Mutating a minibinder against a Rhizobiaceae acylphosphatase

The target was an acylphosphatase from Rhizobiaceae, a small enzyme that hydrolyzes acyl phosphates. Its binding site combined a largely hydrophobic helical patch, a loop with exposed backbone and the edge of a strand.

Target sequence: MTAKADQMTVGFTFSGRLEPQGFVAFAEHRAARLSLGLTIASCDRDRCRLTLSGPEALIDAFEMAVSLGPYDSIVLDVSRFQTDEDLPAKAAS

Starting binder, a helical protein of 63 residues: SAEEVIAGFDSDERALYEEFKGYSMAQLKAALKAQVEIVKANKFSDESIDALNKVKAVIKVLI

Structure prediction before any mutation:
Amino acid sequence: MTAKADQMTVGFTFSGRLEPQGFVAFAEHRAARLSLGLTIASCDRDRCRLTLSGPEALIDAFEMAVSLGPYDSIVLDVSRFQTDEDLPAKAAS
Amino acid sequence: SAEEVIAGFDSDERALYEEFKGYSMAQLKAALKAQVEIVKANKFSDESIDALNKVKAVIKVLI
Repeated sequence: MTAKADQMTVGFTFSGRLEPQGFVAFAEHRAARLSLGLTIASCDRDRCRLTLSGPEALIDAFEMAVSLGPYDSIVLDVSRFQTDEDLPAKAAS
Repeated sequence: SAEEVIAGFDSDERALYEEFKGYSMAQLKAALKAQVEIVKANKFSDESIDALNKVKAVIKVLI
């Protein structure tokens, strides 16, 4: 296994009925255990947006674990979005 | 532990466990999504949320 062969950055929107403080803590704990780079963009009772950097297989594992959520959050939908890191520099201008 | 959680499953959770233990990750993901759609269709009724929580509890021990 090559440590960074499939390094990528992915944005996620987790939507549902969330408890923001517990949901963020859960996501941070999972990312730390998987050695993924996590940035929380925002989180309220309806939606959590974050970005995650690391190997694709571990990003997929994170998505599944967080979709189950901590006990007091219900995730109803998960979507991925493209980050500026994956866009051509020309698109940023 | 996983063994302690599984030992505590009720009959519904046990049936789900026996079904899901043969599932791939993709099938588990689809089962979770299907149960979420049921919760939405039932307008978050207590019964539909309870069923979702049982599905989630079973999937948690398998991943």

All structures and effects on binding described here were computed, and none was tested experimentally.

Initially, the binder's third helix set Lys29 against target Glu63 and Met64, Leu32 against Ser67 and Leu68, and Val36 and Lys40 against Leu76. In the following loop, binder Phe44 covered target Arg17 and Leu76. The fourth helix placed Ile49 on target Ile74, while binder Lys56, Ile59 and the terminal Ile63 gathered around target Leu68. Each binder mutant was compared with the parent sequence, meaning the best design up to that point.

L28F/K29I/K40A was likely a large setback. In the parent, Leu28 grazed target Met64, Lys29 formed a salt bridge with target Glu63, and Lys40 leaned on target Leu76. The mutant could not be placed reliably. Isoleucine cannot form that salt bridge, but any of the mutations could have been responsible.

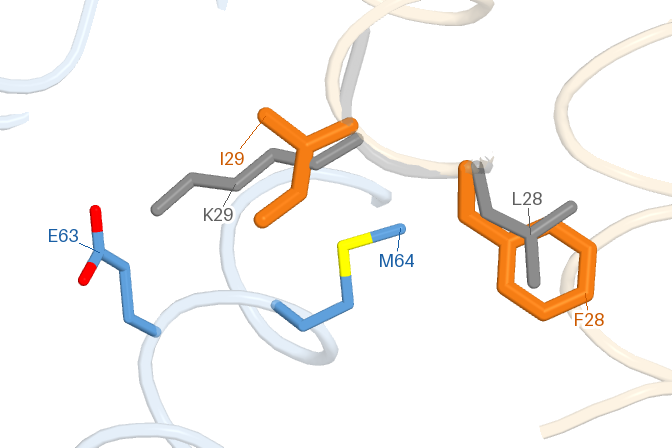
K29I and L28F overlaid on the parent's pose near target Glu63 and Met64, with old side chains gray, new ones orange and target residues blue. Dashes in these pictures mark polar contacts in a single prediction; the text follows the consensus of the predictions, so the two can differ.

Following I59M, the complex showed severely impaired predicted binding. Binder Ile59 had rested on target Met64 and Leu68, and methionine left no dependable binding arrangement. This fourth-helix position may need a compact, branched side chain.

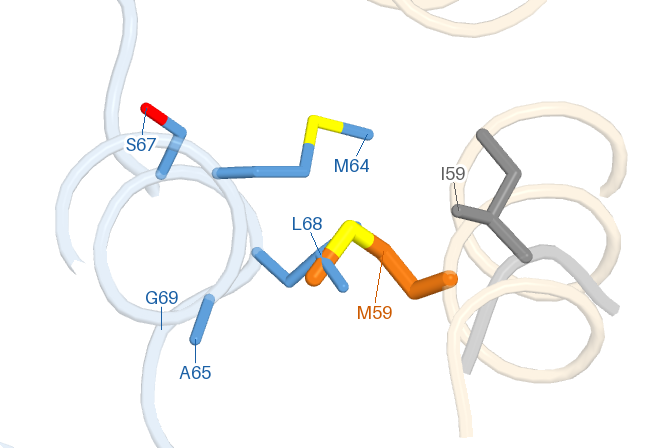
I59M overlaid on the parent's pose, beside target Met64 and Leu68.

With L32S, the binder was predicted to perform like the parent sequence. Serine gave up leucine's packing on target Ser67 and only brushed Leu68, while binder Ile63 gained contact with target Ala65, perhaps compensating. The mutation was not kept.

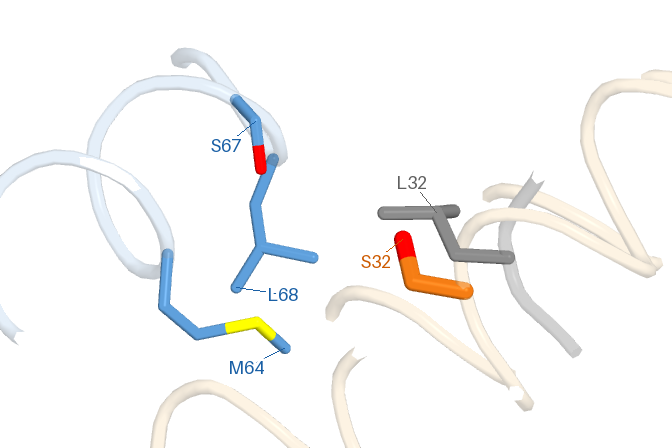
L32S beside target Met64, Ser67 and Leu68.

L32H was a probable improvement. Histidine kept leucine's contact with target Leu68, though not Ser67. Elsewhere, binder Leu52 reached target Ile74 and binder Lys56 gained a hydrogen bond to the backbone of target Pro70, while binder Ile59 left target Met64. The benefit may have come from a small shift in seating. His32 was carried forward.

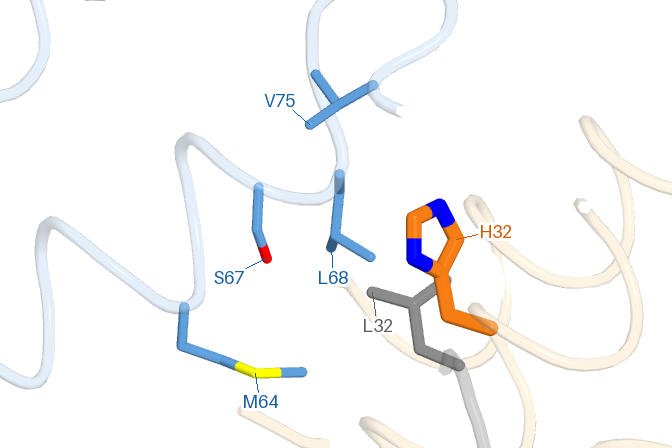
L32H among target Ser67, Leu68 and Val75.

Once N53W/K56L/I63W was introduced, the design became a much weaker predicted binder. Asn53 had touched target Tyr71, Ile63 had touched target Ala65, and Lys56 had hydrogen-bonded to the target backbone at Leu68, Pro70 and Ser73. No trustworthy complex emerged. Leucine's side chain cannot make those bonds, and the tryptophans may have been too bulky.

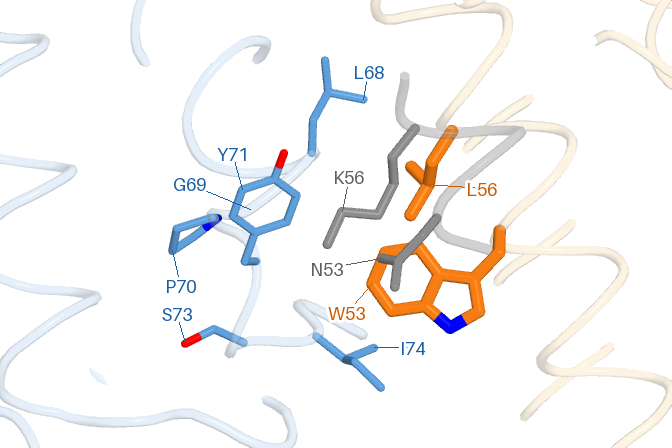
K56L and N53W near target Leu68, Pro70, Tyr71 and Ser73.

The N53K/K56E/K60Q mutant was predicted to bind far better. Where Asn53 had simply rested on target Tyr71, Lys53 also hydrogen-bonded to the backbone of Pro70, Tyr71 and Ser73. Binder Glu56 surrendered the old lysine's backbone bonds but stayed on target Leu68, and Gln60 settled against that same leucine, which Lys60 had only skimmed. Lysine's ammonium group suits exposed carbonyl oxygens, and position 53 plausibly offered a better approach to this loop. All three mutations entered the parent sequence.

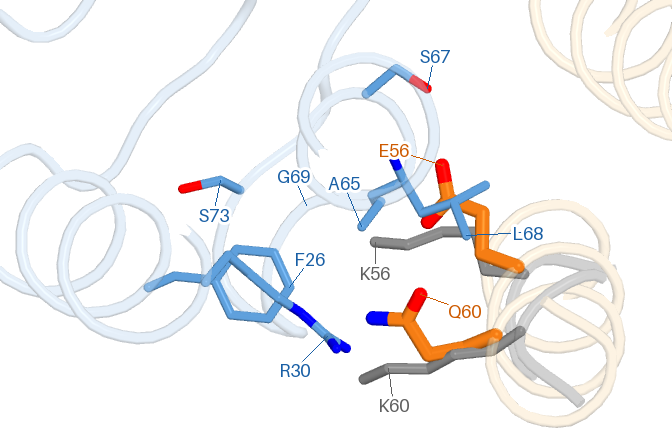
K56E and K60Q with target Phe26, Arg30, Leu68 and Ser73.

H32M was likely a major setback. Methionine touched target Met64 and Ser67 as well as histidine's partner, Leu68. The broader contact did not explain the loss.

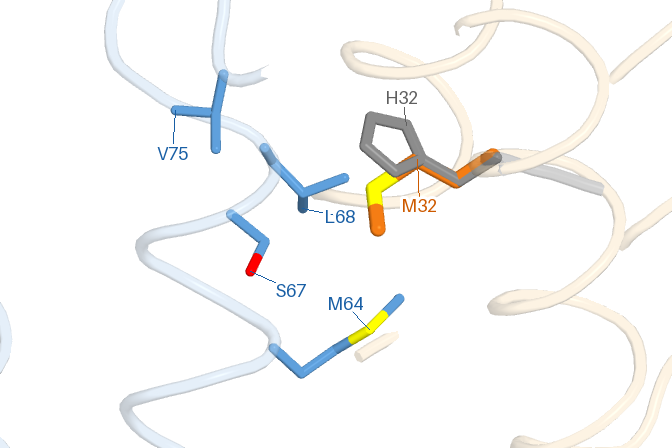
H32M beside target Met64, Ser67 and Leu68.

Following H32Y/F44M/E56K, the modeled complex showed greatly impaired binding. Tyr32 added hydrogen bonds to the target backbone at Ser67 and Val75, Met44 kept phenylalanine's partners, and binder Lys40 gained a salt bridge with target Asp77. However, as Lys56 reclaimed its old backbone bonds, binder Lys53 lost its own, suggesting that the lysines competed for the loop.

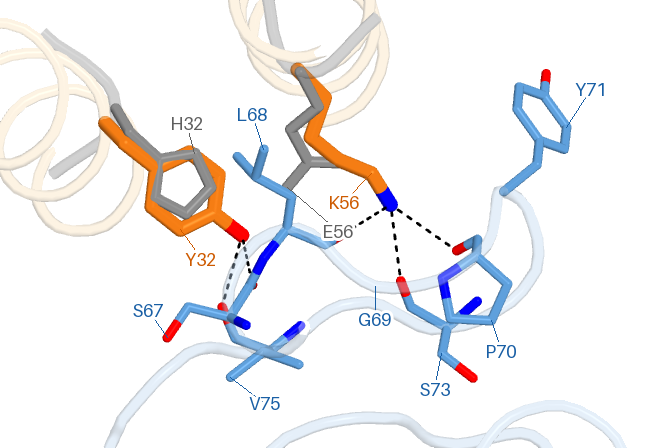
E56K and H32Y with target Ser67, Leu68, Pro70, Ser73 and Val75.

With K29R/K40A/I49V, the binder was expected to match the parent sequence, which stayed in place. Arg29 still lay on target Met64, and Val49 on target Ile74. Ala40 lost lysine's contact with target Leu76, while binder Phe44 picked up target Ile74. Lys40 thus seemed dispensable in this setting.

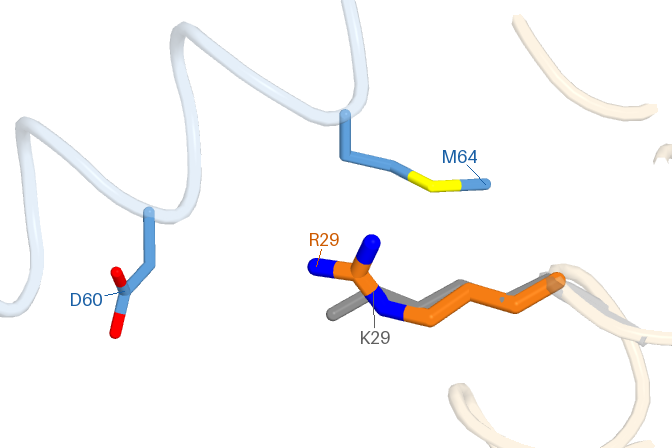
K29R near target Asp60 and Met64.

L28I/H32R/Q60S was a probable impairment. Position 28 still only grazed target Met64. Arg32 traded histidine's packing on target Leu68 for backbone bonds to Ser67 and Val75, and the short Ser60 nearly lost that leucine too. Binder Lys33 gained a salt bridge with target Asp77, but Lys53 lost its bond to target Pro70. Uncovering the leucine may have outweighed the new polar contacts.

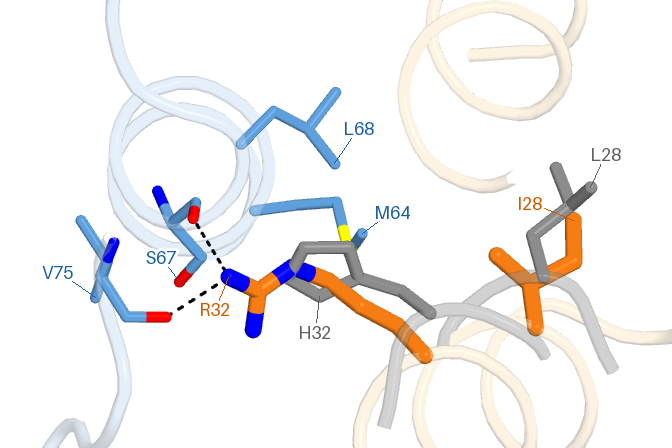
H32R and L28I with target Met64, Ser67, Leu68 and Val75.

Once V36F/F44Y/I63M was introduced, predicted binding became far weaker. In the parent, Val36 and Phe44 shared target Leu76, and Ile63 lay on target Met64 and Ala65. The mutant found no convincing placement. Crowding around target Leu76 was one possible cause, though no mutation was tested alone.

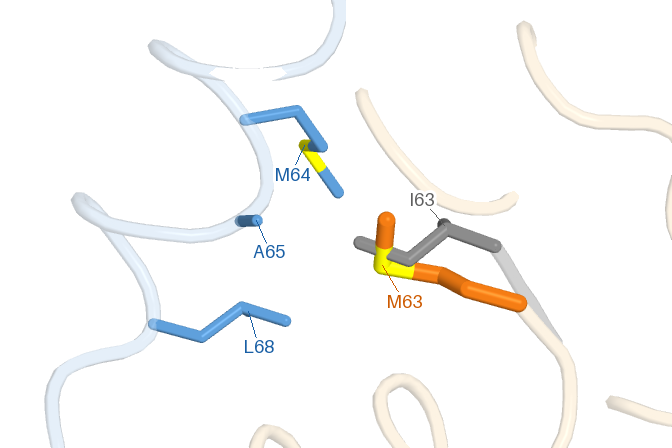
I63M near target Met64, Ala65 and Leu68.

The E19K/E56K/I63V mutant was predicted to bind much worse. Position 19, in the second helix, stayed off the interface, and Val63 kept target Met64 but lost Ala65. Again Lys56 bonded to the target backbone while binder Lys53 lost its bonds there, strengthening the case for competition.

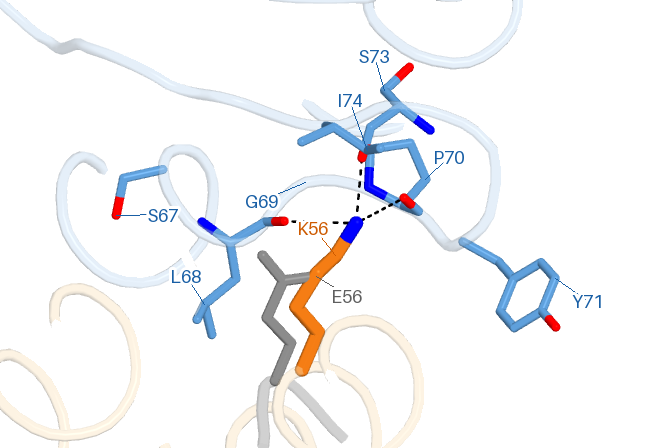
E56K beside target Leu68, Pro70, Tyr71 and Ser73.

F44S was likely a wash and was not kept. Serine lost the ring's packing on target Leu76 and scarcely reached Arg17, while binder Lys40 gained a hydrogen bond to the backbone of target Leu76. An aromatic ring appeared unnecessary here.

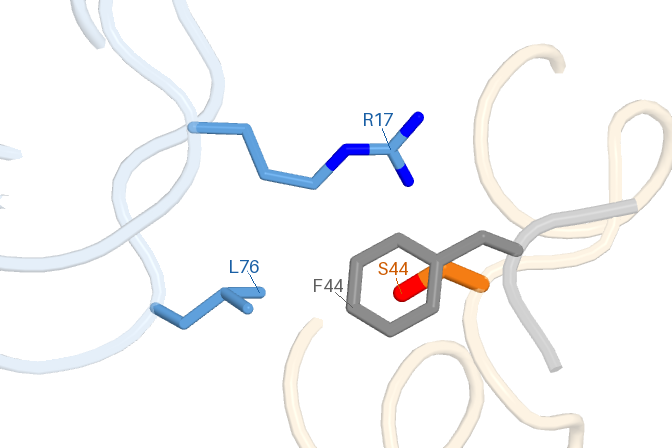
F44S with target Arg17 and Leu76.

Following E19K/D46K/Q60R, computed binding was essentially unchanged, and the parent sequence stood. Positions 19 and 46 made no lasting target contact before or after. Arg60 exchanged packing on target Leu68 for a backbone bond to Gly69, while binder Met25 left target Met64 and Lys53 lost its bond to target Pro70. Gains and losses may have canceled.

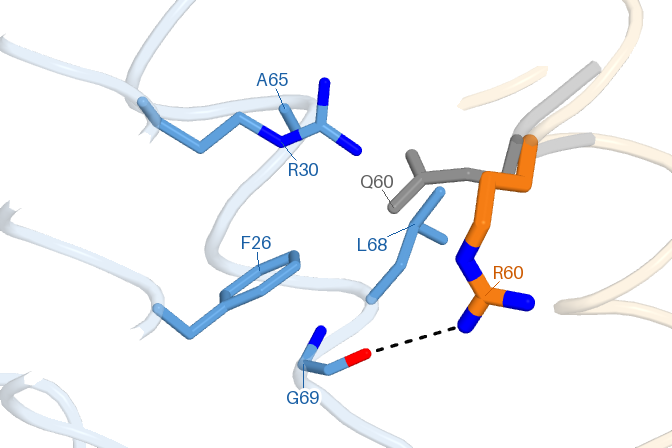
Q60R near target Arg30, Leu68 and Gly69.

With A31V/F44L/I63L, the binder was predicted to outperform the parent sequence. Val31, like alanine, made no steady target contact. Leu44 kept target Arg17 and Leu76, and Leu63 kept target Met64 and Ala65. Binder His32 gained target Ser67 and Lys40 bonded to the backbone of target Leu76, although Met25 left target Met64. The leucines may have fitted the same surfaces better, but their contributions were not isolated. All three mutations were kept.

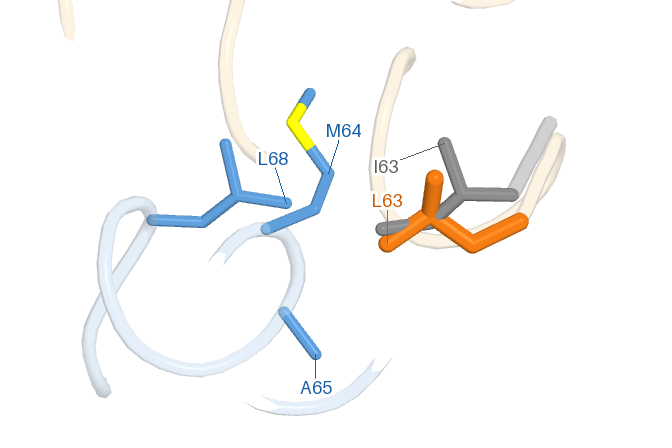
I63L beside target Met64, Ala65 and Leu68.

K53L was a probable impairment, and a large one. Lysine had bonded to the target backbone at Pro70 and Ser73 and rested on Tyr71, whereas leucine made no stable contact. Binder Gln60 also lost a hydrogen bond to target Arg30, though Leu63 gained target Leu68. This single mutation pointed to Lys53 as an anchor.

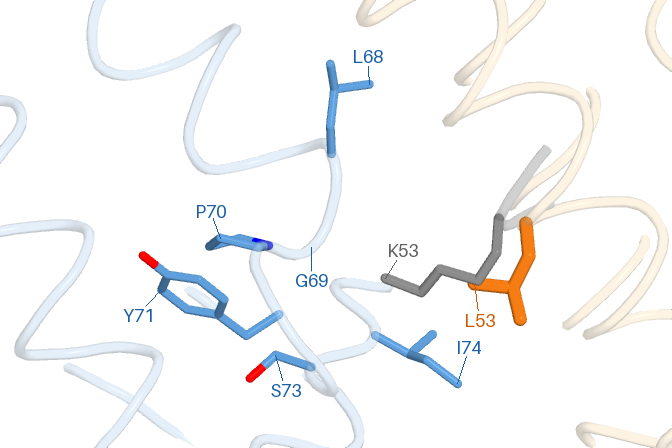
K53L with target Pro70, Tyr71 and Ser73.

The best design carried A31V/L32H/F44L/N53K/K56E/K60Q/I63L and was predicted to bind far better than the start, with a confidently modeled interface.

Final sequence: SAEEVIAGFDSDERALYEEFKGYSMAQLKAVHKAQVEIVKANKLSDESIDALKKVEAVIQVLL

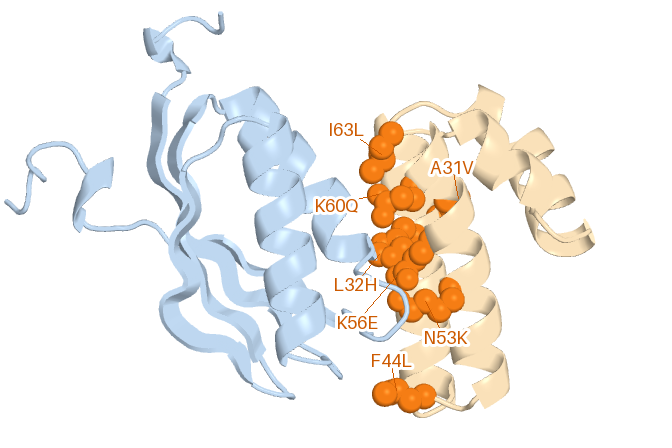
The final complex, with the target pale blue, the binder pale orange and side chains that differ from the start as orange spheres.

Overall, the predictions favored a lysine at binder position 53 to bond with the target backbone around Pro70 and Ser73. They favored surrounding target Leu68 with binder His32, Glu56, Ile59 and Gln60. Moderately sized hydrophobic side chains served the flanks: Val36 and Leu44 on target Leu76, Ile49 on target Ile74, and Leu63 on target Met64 and Ala65.

The predictions disfavored methionine at binder position 32 or 59 and leucine at 53. Mutants that placed Lys56 alongside Lys53 also fared badly, as did those with bulky aromatics at 28, 36, 53 or 63, though these always carried other mutations. Extra salt bridges to target Asp77 did not rescue designs in which Lys53 had lost bonds to the loop.